Binder replacements against a type 11 methyltransferase

The target is Methyltransferase type 11 from Alphaproteobacteria, possibly a single domain of it: MGDYLTLEPSAGTGQLARALIAAGHSPQELTMIERHHALAAALRKIGPTIHRCFLDYAEDVKGRAVFPRIVMNPPFRDVRKHIEAAHSLLDRGGHMEPATLVALVPVTFEHPEAEHLETLPPDTFSTARVHTKIIRIRR

The starting design is an 87-residue minibinder: MSLEEKKKKFLKLYKEFQIKAGKVQMKIMDGEKVSKSEWKVLKFVNSFLLNRSDIEKITDDEELEKILKDFEEVHKKIIEGLEKEKQ

The predicted pose of the binder on its target:
């Protein structure tokens, strides 16, 4: 049985994508979305990459594309918009297991379907002192 | 140890943690239980925002020495915890 198709919105430098691949996730079943040209070009070297703003991408494919697995570290300024956009694409896609979205969000973020998994320490090498948590949304 | 040897050692240890963090993430997505030490791996990797190119650009030996020492101490404690949990 192969891996589930996985979406990573706002993949950035690919730190999360590279960790998943290093742990055994098939690169071909990981779809990354990145709006910045240079970052998207680098990500294409490790797996399928869509050079777009995720919010625009999600609106365009709404009702047509689904992802049984979504893993994300969204921009905190627009965290609610990004979580709702990702949630709209979350679907089992024929798999028996629930579709799963896992996200890093500010501790103040609330969503009625979100399960709190773990609270994380502030970033060690960042000037921004943001308390974060990992949430999971299943469908 | 030279500056370049310190960078190589850091990147090796970081890669080991990167692999472990990815496995923890896959466990979370699959609904599997995550141990205390596995959460610490994920928390630690998530708290380091430095990427490979940032480390490779460091020219201050004292700065790199401090980073490496801090990383080695956390790495040792987490690995010991993971091994203890296998019993």
């Amino acid at each position: 049985m192969g891996d589930y198709l996985t979406l990573e919105p706002s993949a950035g430098t690919g730190q999360l994508a590279r960790a998943l691949i290093a742990a055994g996730h098939s690169p071909q079943e990981l779809t990354m979305i990145e709006r910045h040209h240079a970052l998207a070009a680098a990500l294409r070297k490790i797996g399928p990459t869509i050079h777009r703003c995720f919010l625009d991408y999600a609106e365009d494919v709404k009702g047509r594309a689904v992802f049984p697995r979504i893993v994300m570290n969204p921009p905190f300024r627009d965290v609610r918009k990004h979580i709702e956009a990702a949630h709209s694409l979350l679907d089992r896609g024929g798999h028996m297991e629930p579709a799963t979205l896992v996200a890093l969000v500010p501790v103040t973020f609330e969503h009625p379907e979100a399960e709190h998994l773990e609270t994380l320490p502030p970033d060690t090498f960042s000037t921004a002192r943001v308390h974060t948590k990992i949430i999971r949304i299943r469908r | 140890m030279s500056l370049e040897e310190k960078k190589k050692k850091f990147l090796k240890l970081y890669k080991e943690f990167q692999i472990k963090a990815g496995k923890v993430q896959m466990k979370i997505m699959d609904g599997e239980k995550v141990s205390k030490s596995e959460w610490k791996v994920l928390k630690f990797v998530n708290s380091f925002l430095l990427n490979r190119s940032d480390i490779e650009k460091i020219t201050d030996d004292e700065e790199l020495e401090k980073i490496l020492k801090d990383f080695e101490e956390v790495h040792k404690k987490i690995i010991e915890g993971l091994e203890k949990e296998k019993q």

All structures and outcomes described here come from computation, and none has been measured.

The starting design, our initial reference, has no reliable pose on the target, so its contacts are unknown. What does K23L do in the binder's first helix?

Prediction: The modelled interaction gets weaker. Exchanging a charge for a hydrophobic side chain leaves the pose uncertain.

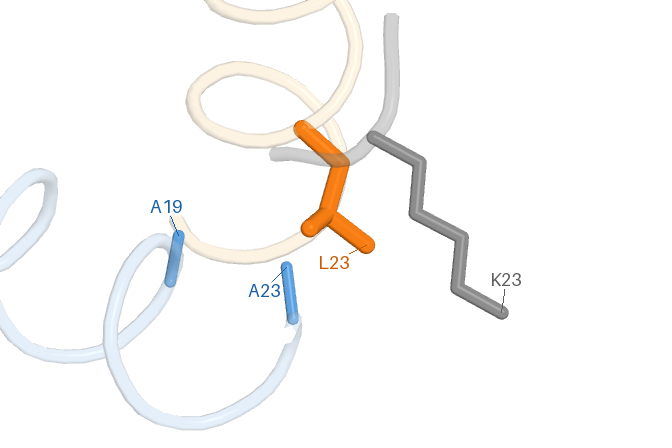
K23L near target A19 and A23, with the old side chain gray, the new one orange and target residues blue. In every panel, a dashed line is a polar contact in that particular model; the description keeps to bonds found in a majority of the models.

What about M29D, which puts a short acid in the same helix?

Prediction: Computed binding goes down. There is still no dependable pose to explain why.

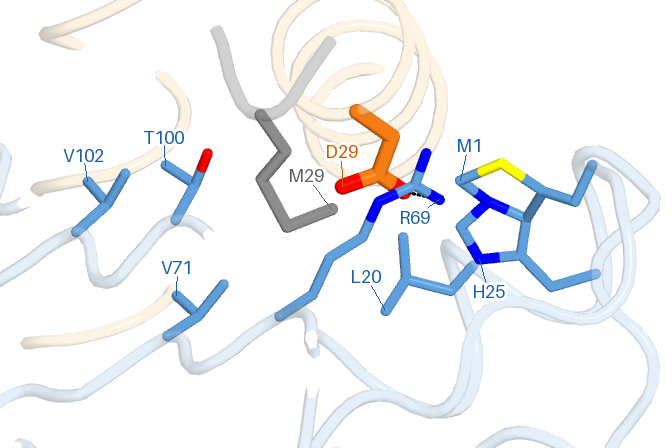
M29D with target L20, R69, V71 and V102.

How does K43R, which keeps a positive charge in the second helix, fare?

Prediction: It comes out behind, and the binder remains unsettled on the target.

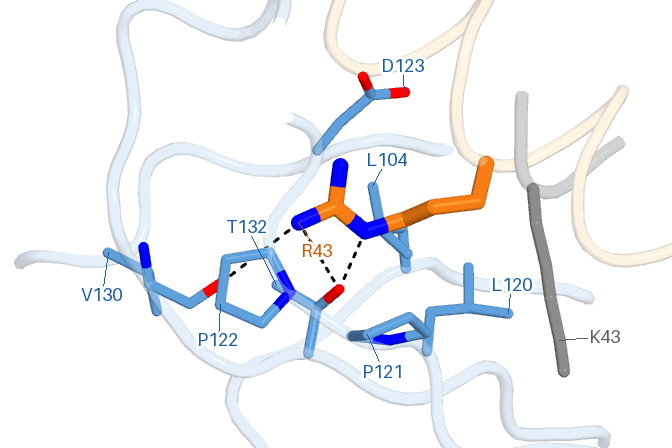
K43R with target L120, P121 and D123.

What happens when M26V shortens a flexible side chain in the first helix?

Prediction: This is predicted to impair binding. Valine suits helices less well than methionine, but without a trustworthy pose that is only a possible cause.

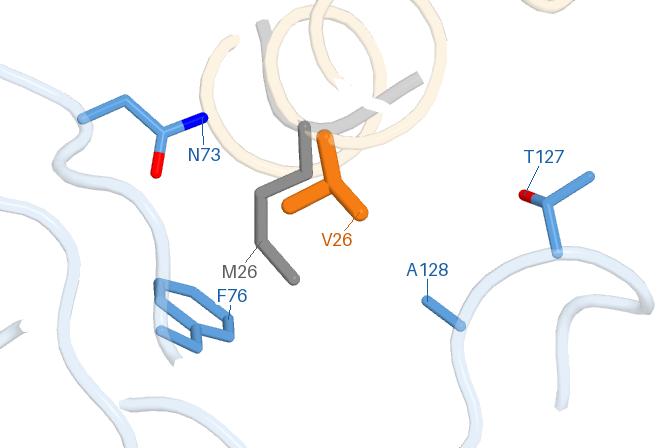
M26V, with the old binder laid onto the new pose, near target N73, F76 and T127.

And K23V, a smaller, branched hydrophobic residue in place of the lysine?

Prediction: Computed binding falls, again with no clear pose. Neither hydrophobic replacement helps here.

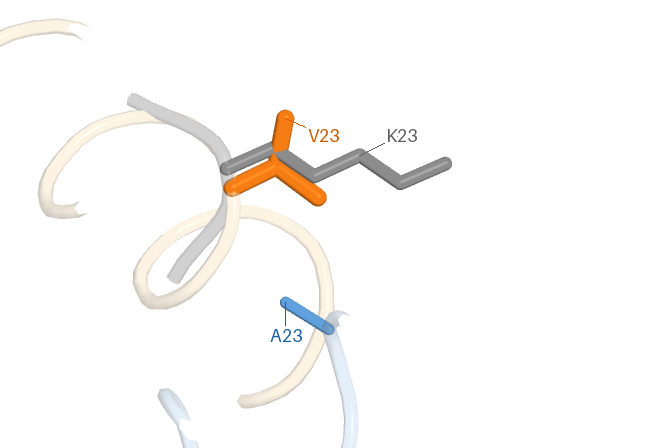
K23V beside target A23.

What follows from I19V+I28E, trimming one first-helix isoleucine and making another acidic?

Prediction: The pair comes out behind. Placement stays uncertain, and the two effects cannot be separated.

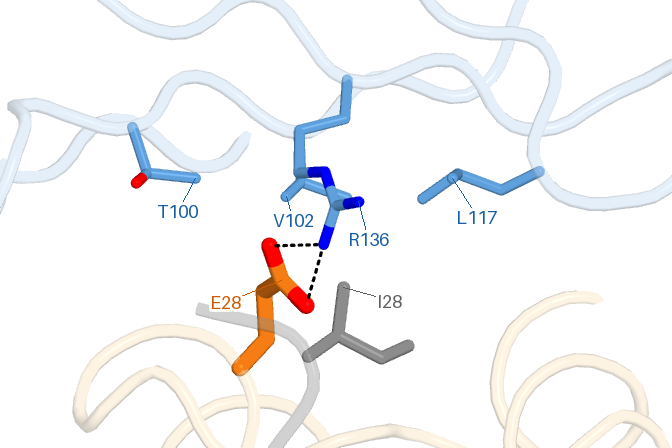
I28E with target T100, V102, L117 and R136.

How does V45M+L50E, adding length and a negative charge to the second helix, compare?

Prediction: The modelled interaction gets much stronger, and this variant becomes the reference. A pose emerges, yet binder M45 makes no consistent contact and E50 sits near the like-charged target D123. These contacts do not explain the gain, and neither replacement can be credited alone.

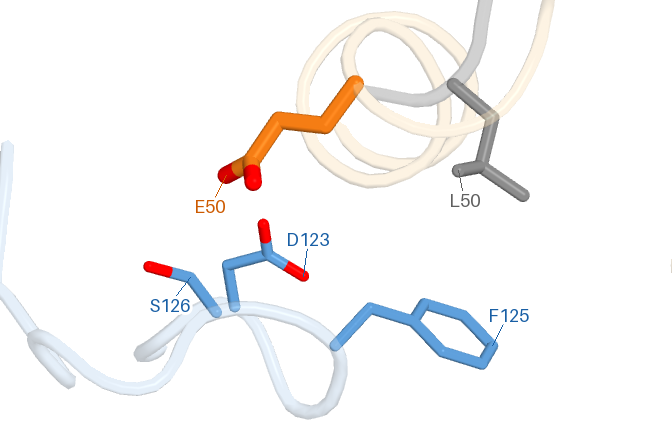
L50E with target D123, F125 and S126.

Binder W39, in the second helix, rests against target strand residues L117, E118 and I134. What does W39F do?

Prediction: Computed binding goes down. F39 keeps L117 and E118 but loses I134, although binder N46 gains target L104. The smaller ring probably covers this patch less fully in this setting.

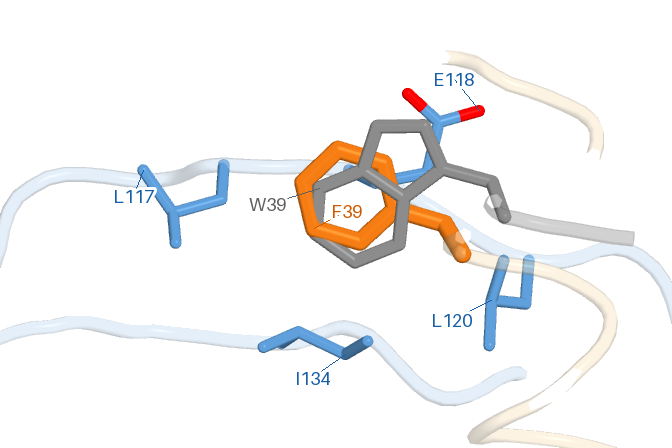
W39F with target L117, E118, L120 and I134.

Binder M26 touches target M1 and A23, I28 lies against target V102 with a backbone hydrogen bond to R136, and E50 is near target D123. What comes of M26Q+I28K+E50N?

Prediction: The variant falls far behind, and the pose becomes unreliable. Making two hydrophobic contact residues polar may outweigh any relief of charge repulsion, though the individual effects are unknown.

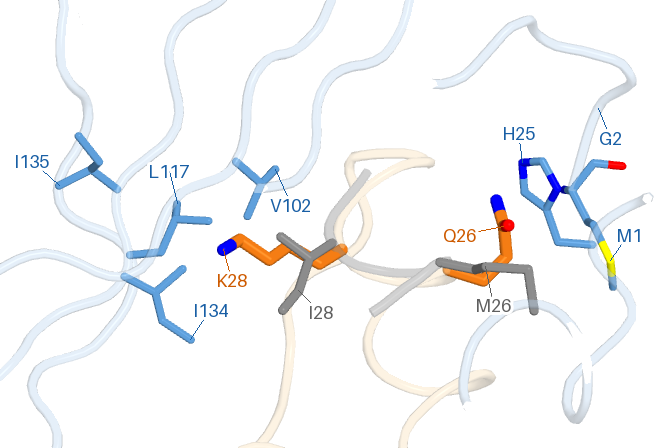
M26Q+I28K, laid onto the earlier design's pose, with target M1, V102, L117 and I134.

What if W39N puts a small amide where binder W39 meets target L117, E118 and I134?

Prediction: This is predicted to impair binding severely, and no clear pose survives. Asparagine probably offers too little nonpolar surface for the leucine and isoleucine, costing more than phenylalanine does.

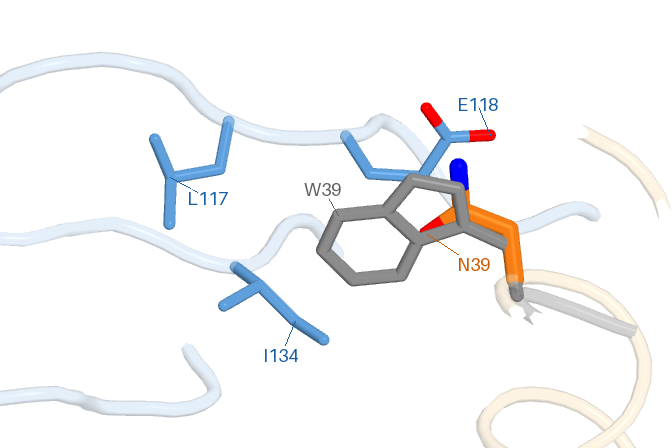
W39N, laid onto the earlier design's pose, with target L117, E118 and I134.

Binder Q25 contacts target L16, L20 and V71, M29 contacts target R69, and W39 covers target L117, E118 and I134. How does Q25L+M29F+W39F fare?

Prediction: Computed binding rises sharply, making this the new reference. L25 retains L20 and V71. F29 spreads across L20, R69, I70, T100 and V102, with a backbone hydrogen bond to R138, and F39 keeps all three of tryptophan's partners. Elsewhere, binder K36 forms a salt bridge with target E118, binder I28 reaches target L117, and binder M26 shifts from target A23 to L20.

Since W39F alone comes out behind, the gain plausibly arises from better hydrophobic packing at 25 and 29, but neither is tested alone.

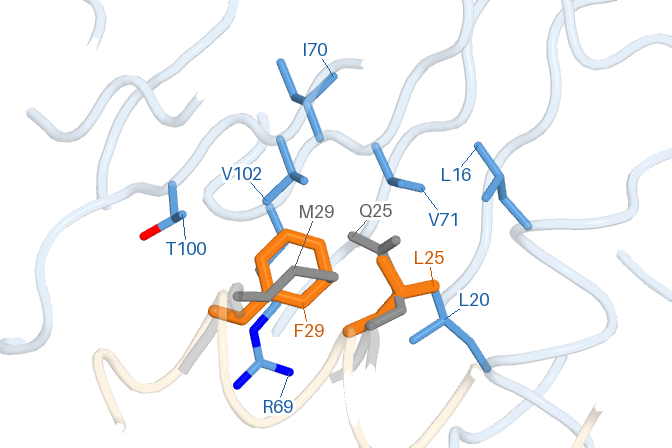
M29F and Q25L with target L16, L20, R69, I70, V71, T100 and V102.

Binder Q18 lies along target helix residues R18, A19 and A22, while binder I19 touches target A22. What is the effect of Q18S+I19M?

Prediction: The modelled interaction weakens. S18 only grazes A19 and A22, M19 keeps A22, and binder F29 loses target L20. Serine may be too short to cover the helix, though I19M could also contribute.

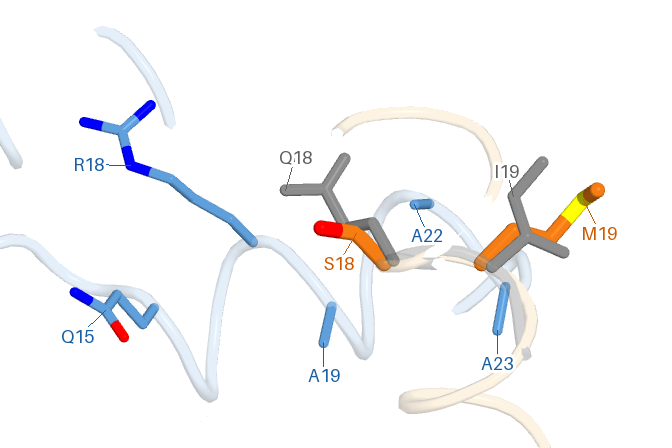
Q18S+I19M with target Q15, R18, A19 and A22.

What does Q18M do where the binder's glutamine meets target R18, A19 and A22?

Prediction: It comes out ahead and becomes the reference. M18 packs against target Q15, R18 and A19, its long nonpolar chain probably suiting the alanine and the carbon stems of its neighbours. Binder M26 also gains target R69, while binder K43 packs against target D123 and moves its hydrogen bond from T132 to the P121 backbone.

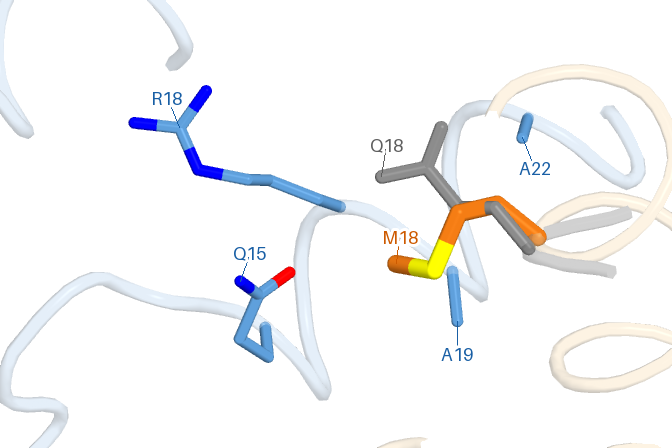
Q18M with target Q15, R18, A19 and A22.

Binder K43 now lies against target L120, P121 and D123, hydrogen bonding to the P121 backbone and forming a salt bridge with D123. How does K43R fare in this setting?

Prediction: Computed binding is essentially unchanged, so the reference stays. R43 keeps the packing on L120 and P121 but neither polar link. Binder M26 loses target R69, and binder E50 loses a hydrogen bond to target T13. Those links may therefore be dispensable.

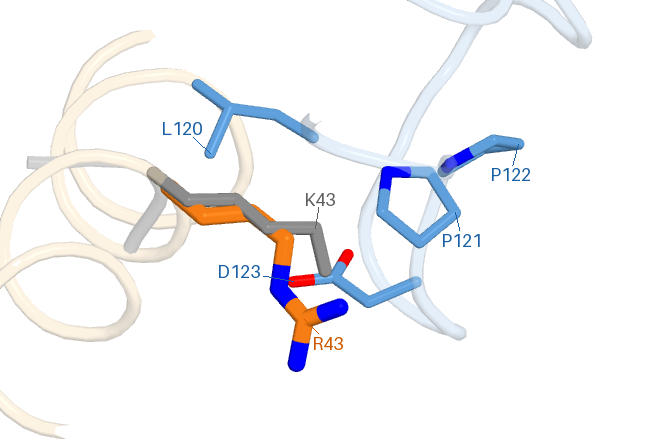
K43R with target L120, P121, P122 and D123.

Binder G22, in the first helix, brushes target A19, L20 and A23. What happens with G22Y?

Prediction: The modelled interaction gets far weaker, and the binder has no reliable placement. The helices probably approach too closely here to admit a tyrosine ring.

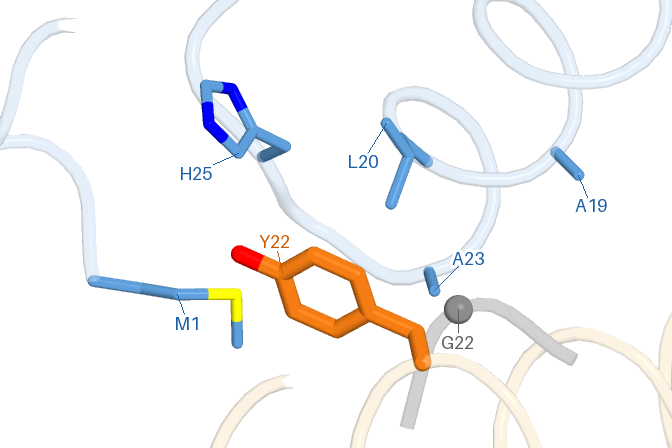
G22Y with target A19, L20, A23 and H25.

Binder I19 rests on target A22. What does I19V do by itself?

Prediction: Computed binding drops. V19 still touches A22, while the links from binder M26 to target R69 and binder E50 to target T13 disappear. K43R loses both without a penalty, so the contacts do not fully explain this result.

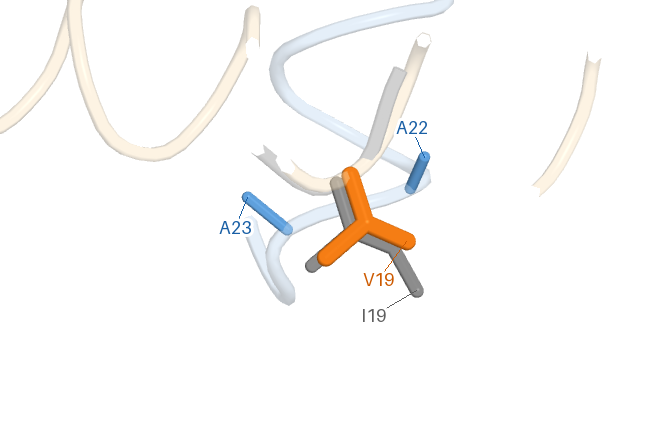
I19V with target A22 and A23.

The best design overall carries Q18M+Q25L+M29F+W39F+V45M+L50E and comes out far ahead of the start in the prediction, with a confidently modelled interface: MSLEEKKKKFLKLYKEFMIKAGKVLMKIFDGEKVSKSEFKVLKFMNSFLENRSDIEKITDDEELEKILKDFEEVHKKIIEGLEKEKQ

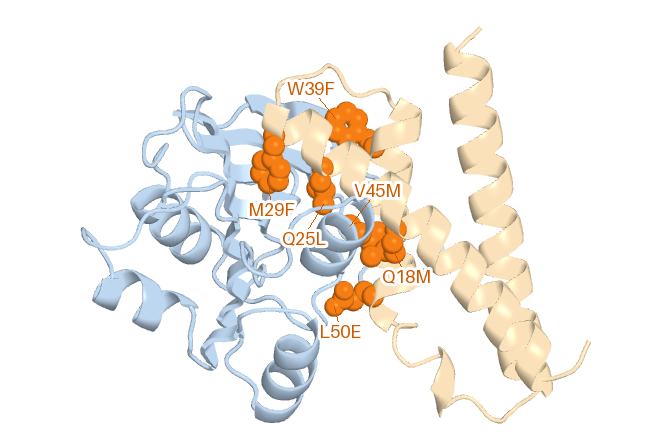
The final complex, with the target pale blue, the binder pale orange and side chains that differ from the start as orange spheres.

The predictions favor a largely hydrophobic first helix: long, nonpolar binder M18 against target Q15, R18 and A19, isoleucine at 19 against target A22, and very little bulk at 22. Binder L25, M26, I28 and aromatic F29 together cover target L20 and the strands bearing R69, I70, V102 and L117.

In the second helix, they favor an aromatic residue at 39 over target L117 and I134, with lysine or arginine at 43 against target L120 and P121. Binder M45 and E50 arrive together with the pose, and in the final model they meet target Q15, with M45 also on L16 and E50 hydrogen bonded to T13. Binder F44, F48 and V74 surround target F125, and salt bridges join binder D30 to target R69 and binder K36 to target E118, though none of these binder positions is varied.

The predictions argue against a bulky ring at binder position 22, a small polar residue at 39, valine at 19 and, less certainly, serine at 18 or polar replacements at 26 and 28.